The target was adenosine 5'-phosphosulfate reductase from Rhodococcus opacus.

Target sequence: MSVDLSSATEGDLRELAARGAASLEGASARELLQWTEETFGSGASEGTGYRNSFIVASNMQDGVLVHLAAQVHPGVDVLFLDTGYHFAETIGTRDAVEQVYGVNVINARAEASVAEQDAAEGKDLFAREPNRCCALRKVAPLKKTLAGYKAWVTGIRRVEAPTRANAPLISFDDAFGLVKINPIAAWSDEDMQSYIDEHSILVNPLVDEGYPSIGCAPCTSKPAPGSDPRSGRWAGQAKTECGLHAS

Starting minibinder sequence: QKLEEEIRKIVKRFARLFRRLVRKFRRSGGNDEESREKFIRTFRILLRMFARQIRRILRRNRRR

Structure prediction before any mutation:
Amino acid sequence: MSVDLSSATEGDLRELAARGAASLEGASARELLQWTEETFGSGASEGTGYRNSFIVASNMQDGVLVHLAAQVHPGVDVLFLDTGYHFAETIGTRDAVEQVYGVNVINARAEASVAEQDAAEGKDLFAREPNRCCALRKVAPLKKTLAGYKAWVTGIRRVEAPTRANAPLISFDDAFGLVKINPIAAWSDEDMQSYIDEHSILVNPLVDEGYPSIGCAPCTSKPAPGSDPRSGRWAGQAKTECGLHAS
Amino acid sequence: QKLEEEIRKIVKRFARLFRRLVRKFRRSGGNDEESREKFIRTFRILLRMFARQIRRILRRNRRR
């Protein structure tokens, strides 16, 4: 018996996540996305295209997750956190992914522009208080956007960082109050590269230019060759995660 | 041949992207320095993505 998503409570979503996690232990990315489509792919649209009860998050480092999701839900909603600080290459990748994969990019933006934020909080908040900058420009707009959905799909892979090593495939995301699916959590770097090569996936040009982990331009630098790929994120600061994937 | 087919797909894909970019630039009027700089920058980014895909196809073909 399926849950009516339009009236689903937080408890209903927790139960859906628990059942999904139990039945899909060890499942492939395709199986996880198929379950996501079956569970959340209908009932949210009001007859205006490819809207659905789930959204796919992409930082536009590559188009792998978006390509996978588009296979099960053509025209899928894709969440992009448009912080106002992205490299031009990231914006260009977003535009290319939207066009080529035929997806619907939803740009989640902070209420204040960068200029308005500088005026209110002082210049370069990212340098002075990076946690507060991320809260204002990433976490808040993410929360606002996710409030319209019952599930979100992310590209977290366990090999990406020690903080991600135990990321579940399906869970209830307490921070944002919805179901979270990590279809490629188990993928190695080899799995990623094989998929990219097999499907000629669009990849942010900065990846080949010494940026193995790409975020906002002021908080992203080139790591030393052979070092931890994320060591270029908030280099010289204690911060290692943005707070988007606490669960 | 498989190599030729892969290259043709990539060329067709990027031709569509370049045409879309040019259309957006024309619709913006294209008169001010900021709009022109954005167009040139975006165009260069698409060229870099295109070159990357071609290089990877050629690299894979050499290693076989």

All structures and binding outcomes below were predicted computationally, and none was measured in an assay.

The first mutant, I45L, altered a residue in the binder's second helix that lay against target A88 and E89. It was predicted to bind about as strongly as the starting design, which remained the template. The leucine rested on target L202 and P205 instead, and binder R48 lost its salt bridge to target E89. One set of contacts appeared to have been traded for another of similar value.

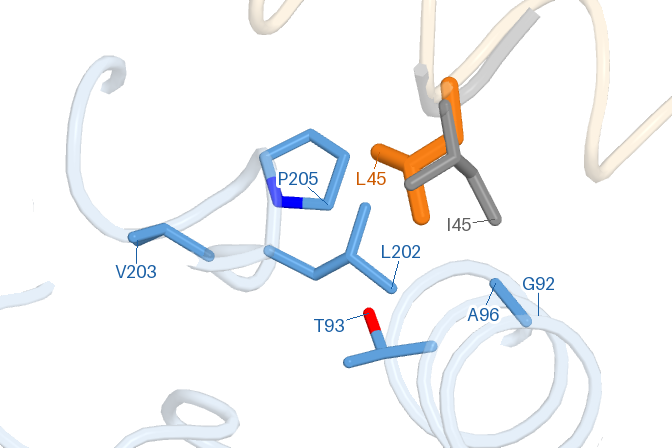
I45L near target T93, A96, L202 and P205, with the old binder laid onto the new pose, the old side chain gray, the new one orange and target residues blue. In every panel, a dashed line is a polar contact in that particular model; the description keeps to bonds found in a majority of the models.

R55M replaced a second-helix arginine that only grazed target D208. In this mutant, the modelled association was stronger than in the template, and the mutation was carried forward. The methionine made no lasting target contact, but the salt bridge to D208 passed from binder R52 to R56. The benefit was probably indirect, perhaps through reduced crowding of positive charge.

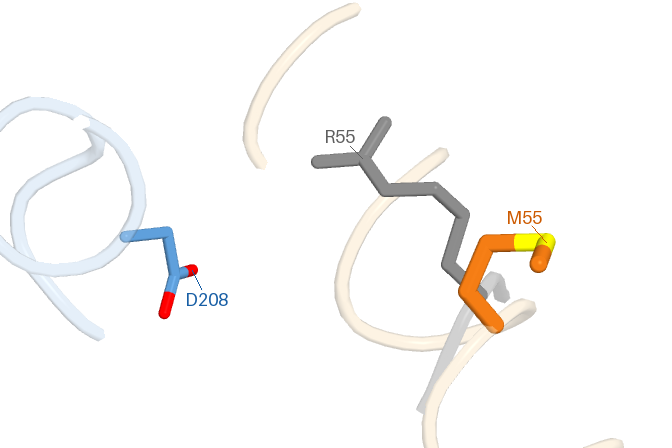
R55M and target D208.

R13I+L17N changed the first helix, where R13 touched target V100 and hydrogen-bonded to the S200 backbone, and L17 lay on target A96 and V100. In silico, the pair lowered affinity and was discarded. The binder shifted, leaving I13 against S200 and N17 against V100. Either the lost hydrogen bond or a polar amide on a nonpolar surface could have been responsible.

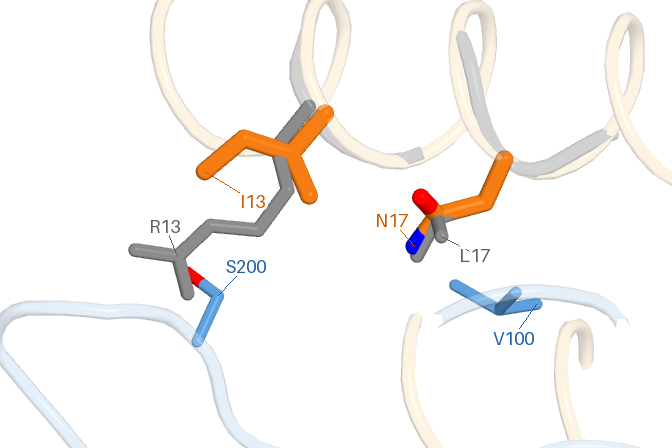
R13I+L17N with target V100 and S200, the old binder laid onto the new pose.

R56K+R60E altered two second-helix arginines: R56 formed a salt bridge with target D208, and R60 lay against target D197 and hydrogen-bonded to its backbone. The mutant was predicted to bind far less strongly than the template and could not be placed reliably. Glutamate may have been repelled by D197, and lysine offers fewer hydrogen-bond donors than arginine, but the effects were not separated.

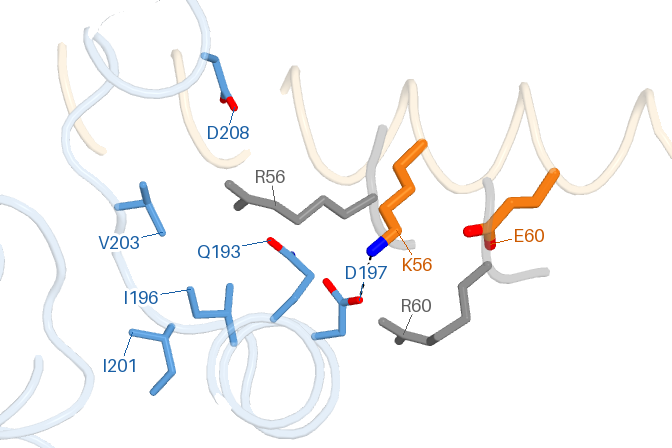
R56K+R60E with target residues including D197 and D208.

I10D+Q53H combined a first-helix position that brushed target S200 with a second-helix glutamine that hydrogen-bonded to the backbone of target S200 and I201. The computed interaction was far weaker than in the template, with no dependable binding mode. Aspartate forms helices poorly and may have disrupted nonpolar packing, although this mutant alone could not assign the loss to either mutation.

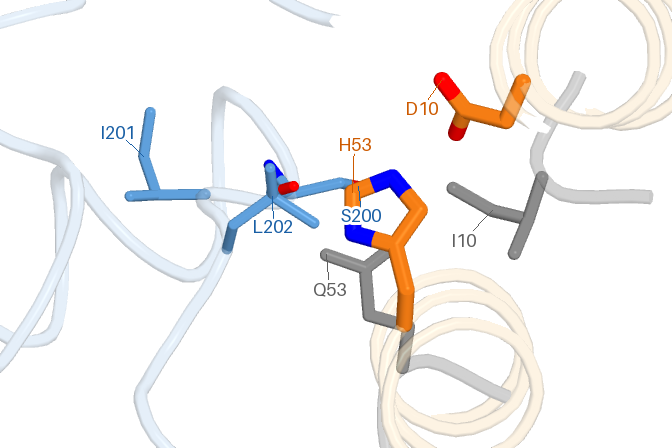
I10D+Q53H with target S200, I201 and L202.

K24R affected a first-helix lysine with no persistent target contact. In silico, it sharply lowered affinity, and the binder's position became uncertain. The charge was unchanged, and the contacts did not explain the loss.

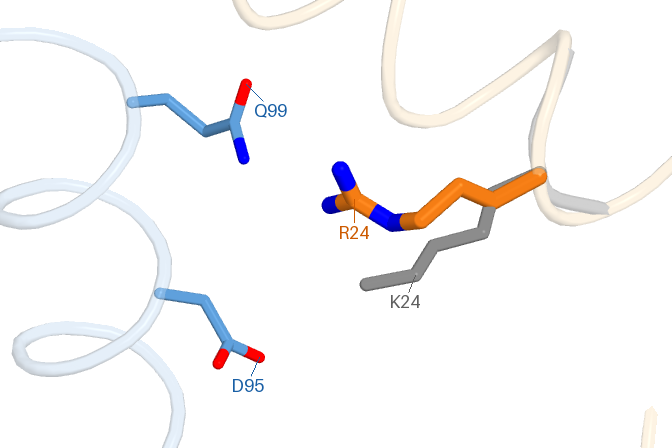
K24R near target D95 and Q99, the mutant laid onto the template's pose.

Q53H was next tested alone, again replacing the glutamine bonded to the backbone of target S200 and I201. This mutant was predicted to bind more strongly and became the template. The histidine kept the hydrogen bond to I201 and lay against target I196 and S200. The binder shifted, and its R13 now touched target H199 and hydrogen-bonded to S200 and the E198 backbone. A ring that offers both a polar group and a packing surface probably suited this loop edge. The result also implicated I10D in the earlier loss.

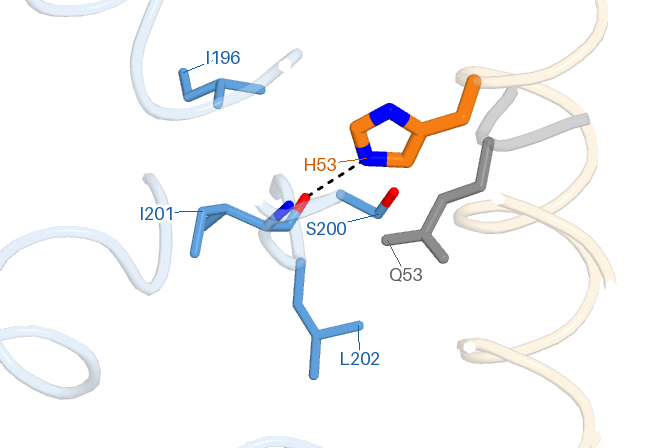
Q53H with target I196, S200, I201 and L202.

L21F enlarged a first-helix residue that rested on target Q99. The modelled association was weaker than in the template, which was retained. Phenylalanine still touched Q99, and binder L46 gained contact with target A96, so lost contacts did not account for the result. The rigid ring may have fitted less well than leucine.

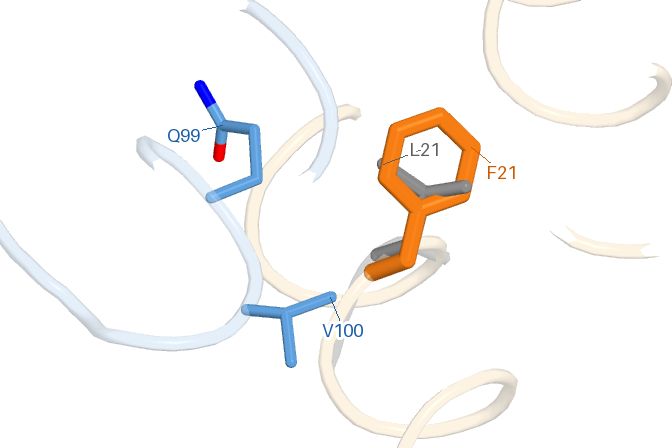
L21F with target Q99 and V100.

F14Y added a hydroxyl to a first-helix ring that lay against target S200 and L202. In silico, affinity fell steeply. The binder adopted a different pose in which the tyrosine scarcely reached L202. The hydroxyl probably could not be accommodated at this nonpolar contact, where burying it without a partner would be costly.

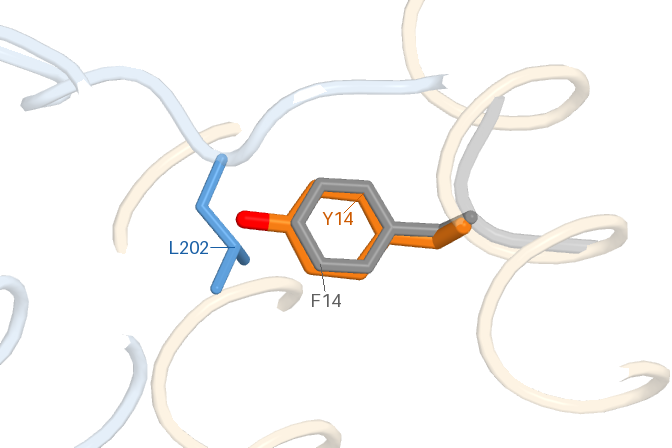
F14Y and target L202, the old binder laid onto the new pose.

R56H replaced an arginine that, in the current template, touched target Q193 and formed a salt bridge with target D197. The mutant was predicted to bind far less strongly, and no reliable complex emerged. Histidine is shorter and mostly uncharged at neutral pH, so it probably could not sustain the salt bridge. R56K+R60E was likewise consistent with a preference for arginine here.

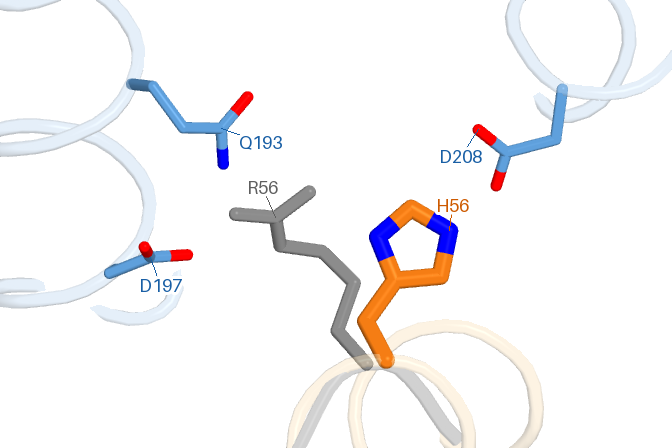
R56H with target Q193, D197 and D208, the mutant laid onto the template's pose.

K24A+M49N changed one residue in each helix: K24 now touched target Q99, and M49 lay against target T93, L202 and V203. The computed interaction was stronger than in the template, and both mutations were kept. A24 still touched Q99, while N49 stayed against L202 and hydrogen-bonded to the V203 backbone. Binder K38 gained a salt bridge to target E98 and contact with Q99, although binder R41 approached the like-charged target R94. The new backbone bond and the smaller side chain at position 24 were both plausible contributors, but neither was isolated.

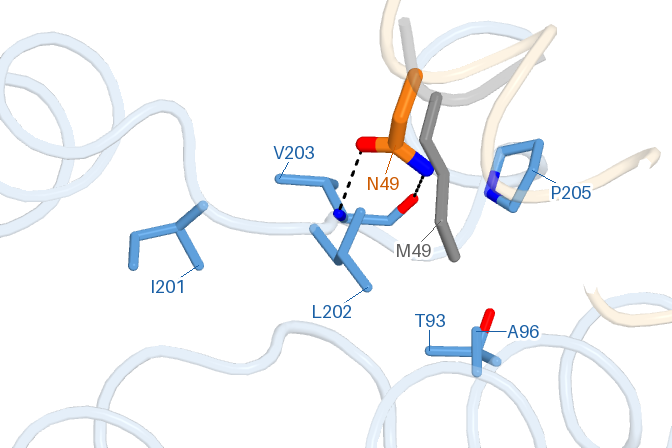
M49N with target residues including T93, L202 and V203.

L21N+M55R replaced a leucine that now only skimmed target Q99 and V100, and restored arginine at a position without lasting target contact. In silico, the pair greatly lowered affinity and left the pose unresolved. It reversed an earlier favorable mutation and removed a nonpolar side chain, either of which could have mattered.

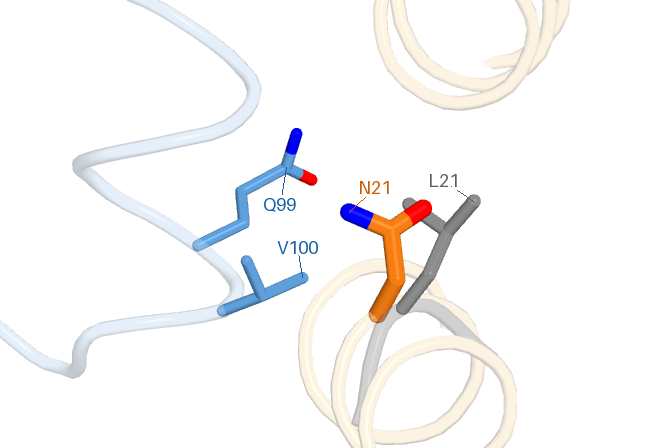
L21N near target Q99 and V100, the mutant laid onto the template's pose.

Q1N+L21N paired the same substitution near target Q99 and V100 with a change at the binder's N-terminus, which had no stable target contact. The mutant was predicted to bind far less strongly than the template, again without a trustworthy pose. Suspicion fell on L21N, which both mutants shared.

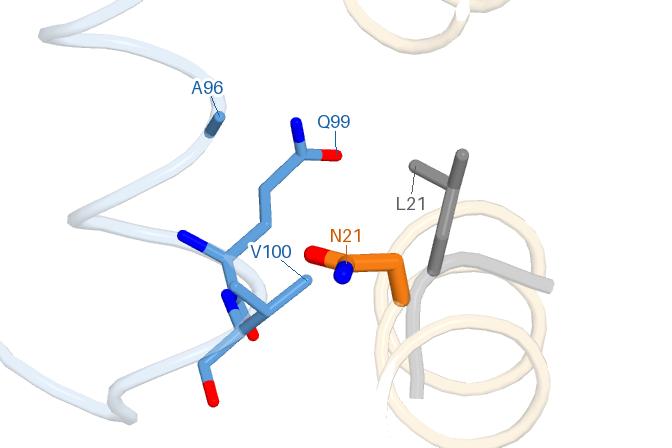
L21N near target A96, Q99 and V100, the mutant laid onto the template's pose.

R13H replaced the arginine that touched target H199 and hydrogen-bonded to target S200 and the E198 backbone. The modelled association was about as strong as in the template, which was left unchanged. The histidine simply rested on S200, and binder A24 and T42 lost their contacts with target Q99. The hydrogen bonds of R13 therefore appeared dispensable, suggesting that L17N may have mattered more in R13I+L17N, although isoleucine was never tested alone.

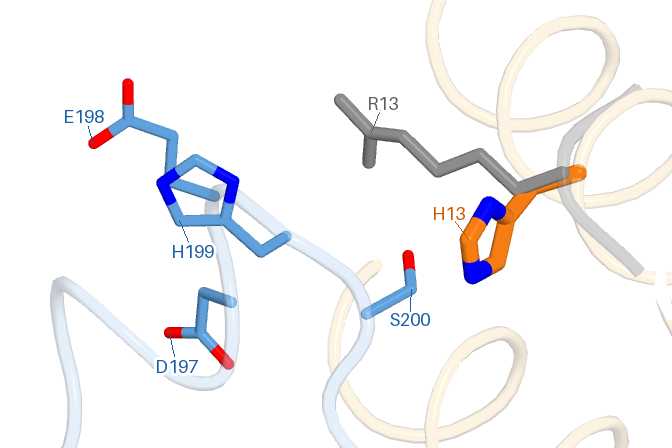
R13H with target D197, E198, H199 and S200.

L21N was then applied alone to the leucine at the edge of target Q99 and V100. In silico, it lowered affinity severely, and the binder could not be positioned with confidence. This mutation was thus sufficient for a loss like those of both double mutants. Because L21 made so little target contact, it may instead have supported the packing between the binder's helices, a role that a polar amide or a bulkier phenylalanine would fill less well.

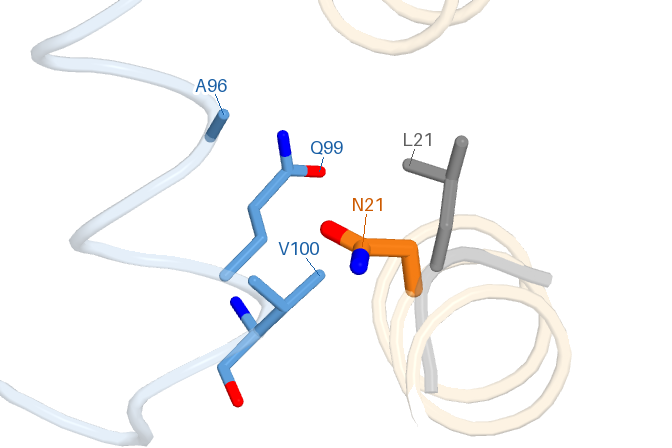
L21N with target A96, Q99 and V100, the mutant laid onto the template's pose.

R48A+R63Q removed two second-helix arginines. R48 formed salt bridges with target E89 and E209 and lay on target P205, whereas R63 had no sustained target contact. The mutant was predicted to bind about as strongly as the template and was not adopted. A48 only brushed P205, Q63 remained free of the target, and binder R52 lost its packing against target D208. The salt bridges of R48 probably contributed little net energy, as is common for ion pairs exposed to water.

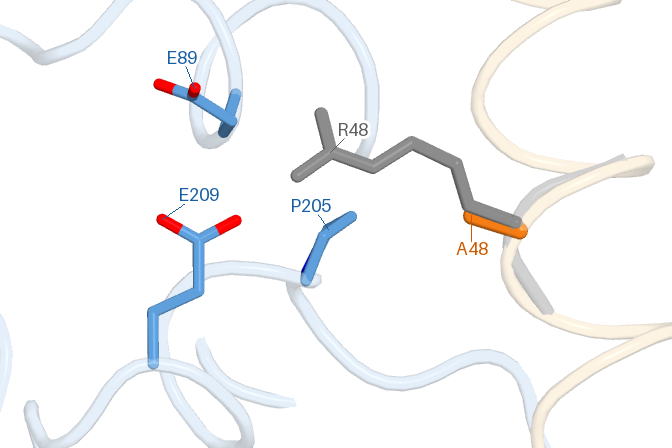
R48A with target E89, P205 and E209.

K38A truncated a second-helix lysine that lay along target D95 and Q99 and formed a salt bridge with target E98. The computed interaction was weaker than in the template, so the lysine was kept. Alanine made only marginal contact with D95, and binder T42 lost its hydrogen bond to Q99. The lysine probably secured this acidic stretch of target helix through both its length and its charge.

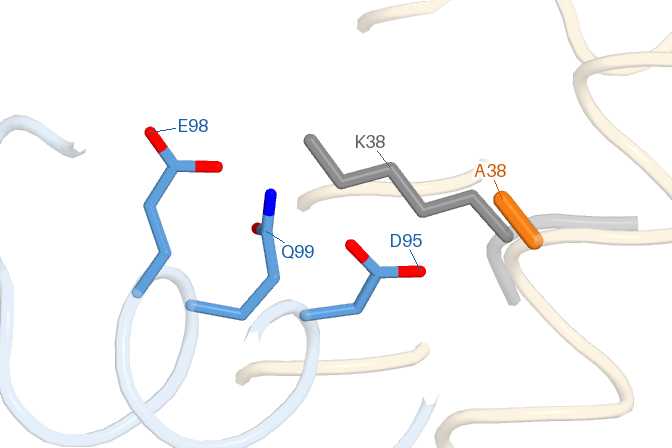
K38A with target D95, E98 and Q99.

The best design overall carried K24A+M49N+Q53H+R55M. It was predicted to bind far more strongly than the starting design, and its interface was modelled with confidence.

Final sequence: QKLEEEIRKIVKRFARLFRRLVRAFRRSGGNDEESREKFIRTFRILLRNFARHIMRILRRNRRR

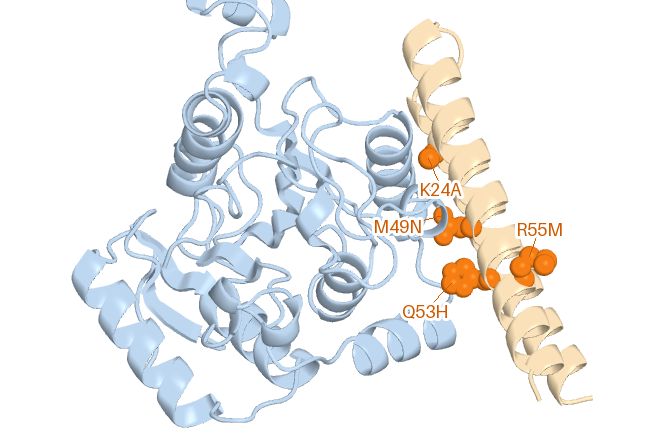
The whole final complex, with the target pale blue, the binder pale orange and side chains that differ from the start shown as orange spheres.

Overall, the predictions favored a nonpolar center over target A96, V100, L202 and P205, supplied by binder F14, L17, I45 and L46. Position 14 favored phenylalanine over tyrosine, while position 45 tolerated leucine in the starting design. Beside this center, they favored side chains that hydrogen-bond to the target's loop backbone: histidine at binder position 53 for I201 and, less certainly, asparagine at 49 for V203. Long positive side chains suited the acidic rim, particularly binder R56 at target D197 and binder K38 at target E98. Binder R52 and R60 also paired with target D208 and D197, respectively, but were not tested individually, and the arginines at binder positions 13 and 48 appeared replaceable.

At binder positions with little target contact, the predictions favored leucine at 21, methionine at 55 and, in combination with N49, alanine at 24. They argued against F14Y, L21N, L21F, K24R, K38A and R56H and, on the evidence of double mutants only, against aspartate at binder position 10, asparagine at 17 and glutamate at 60.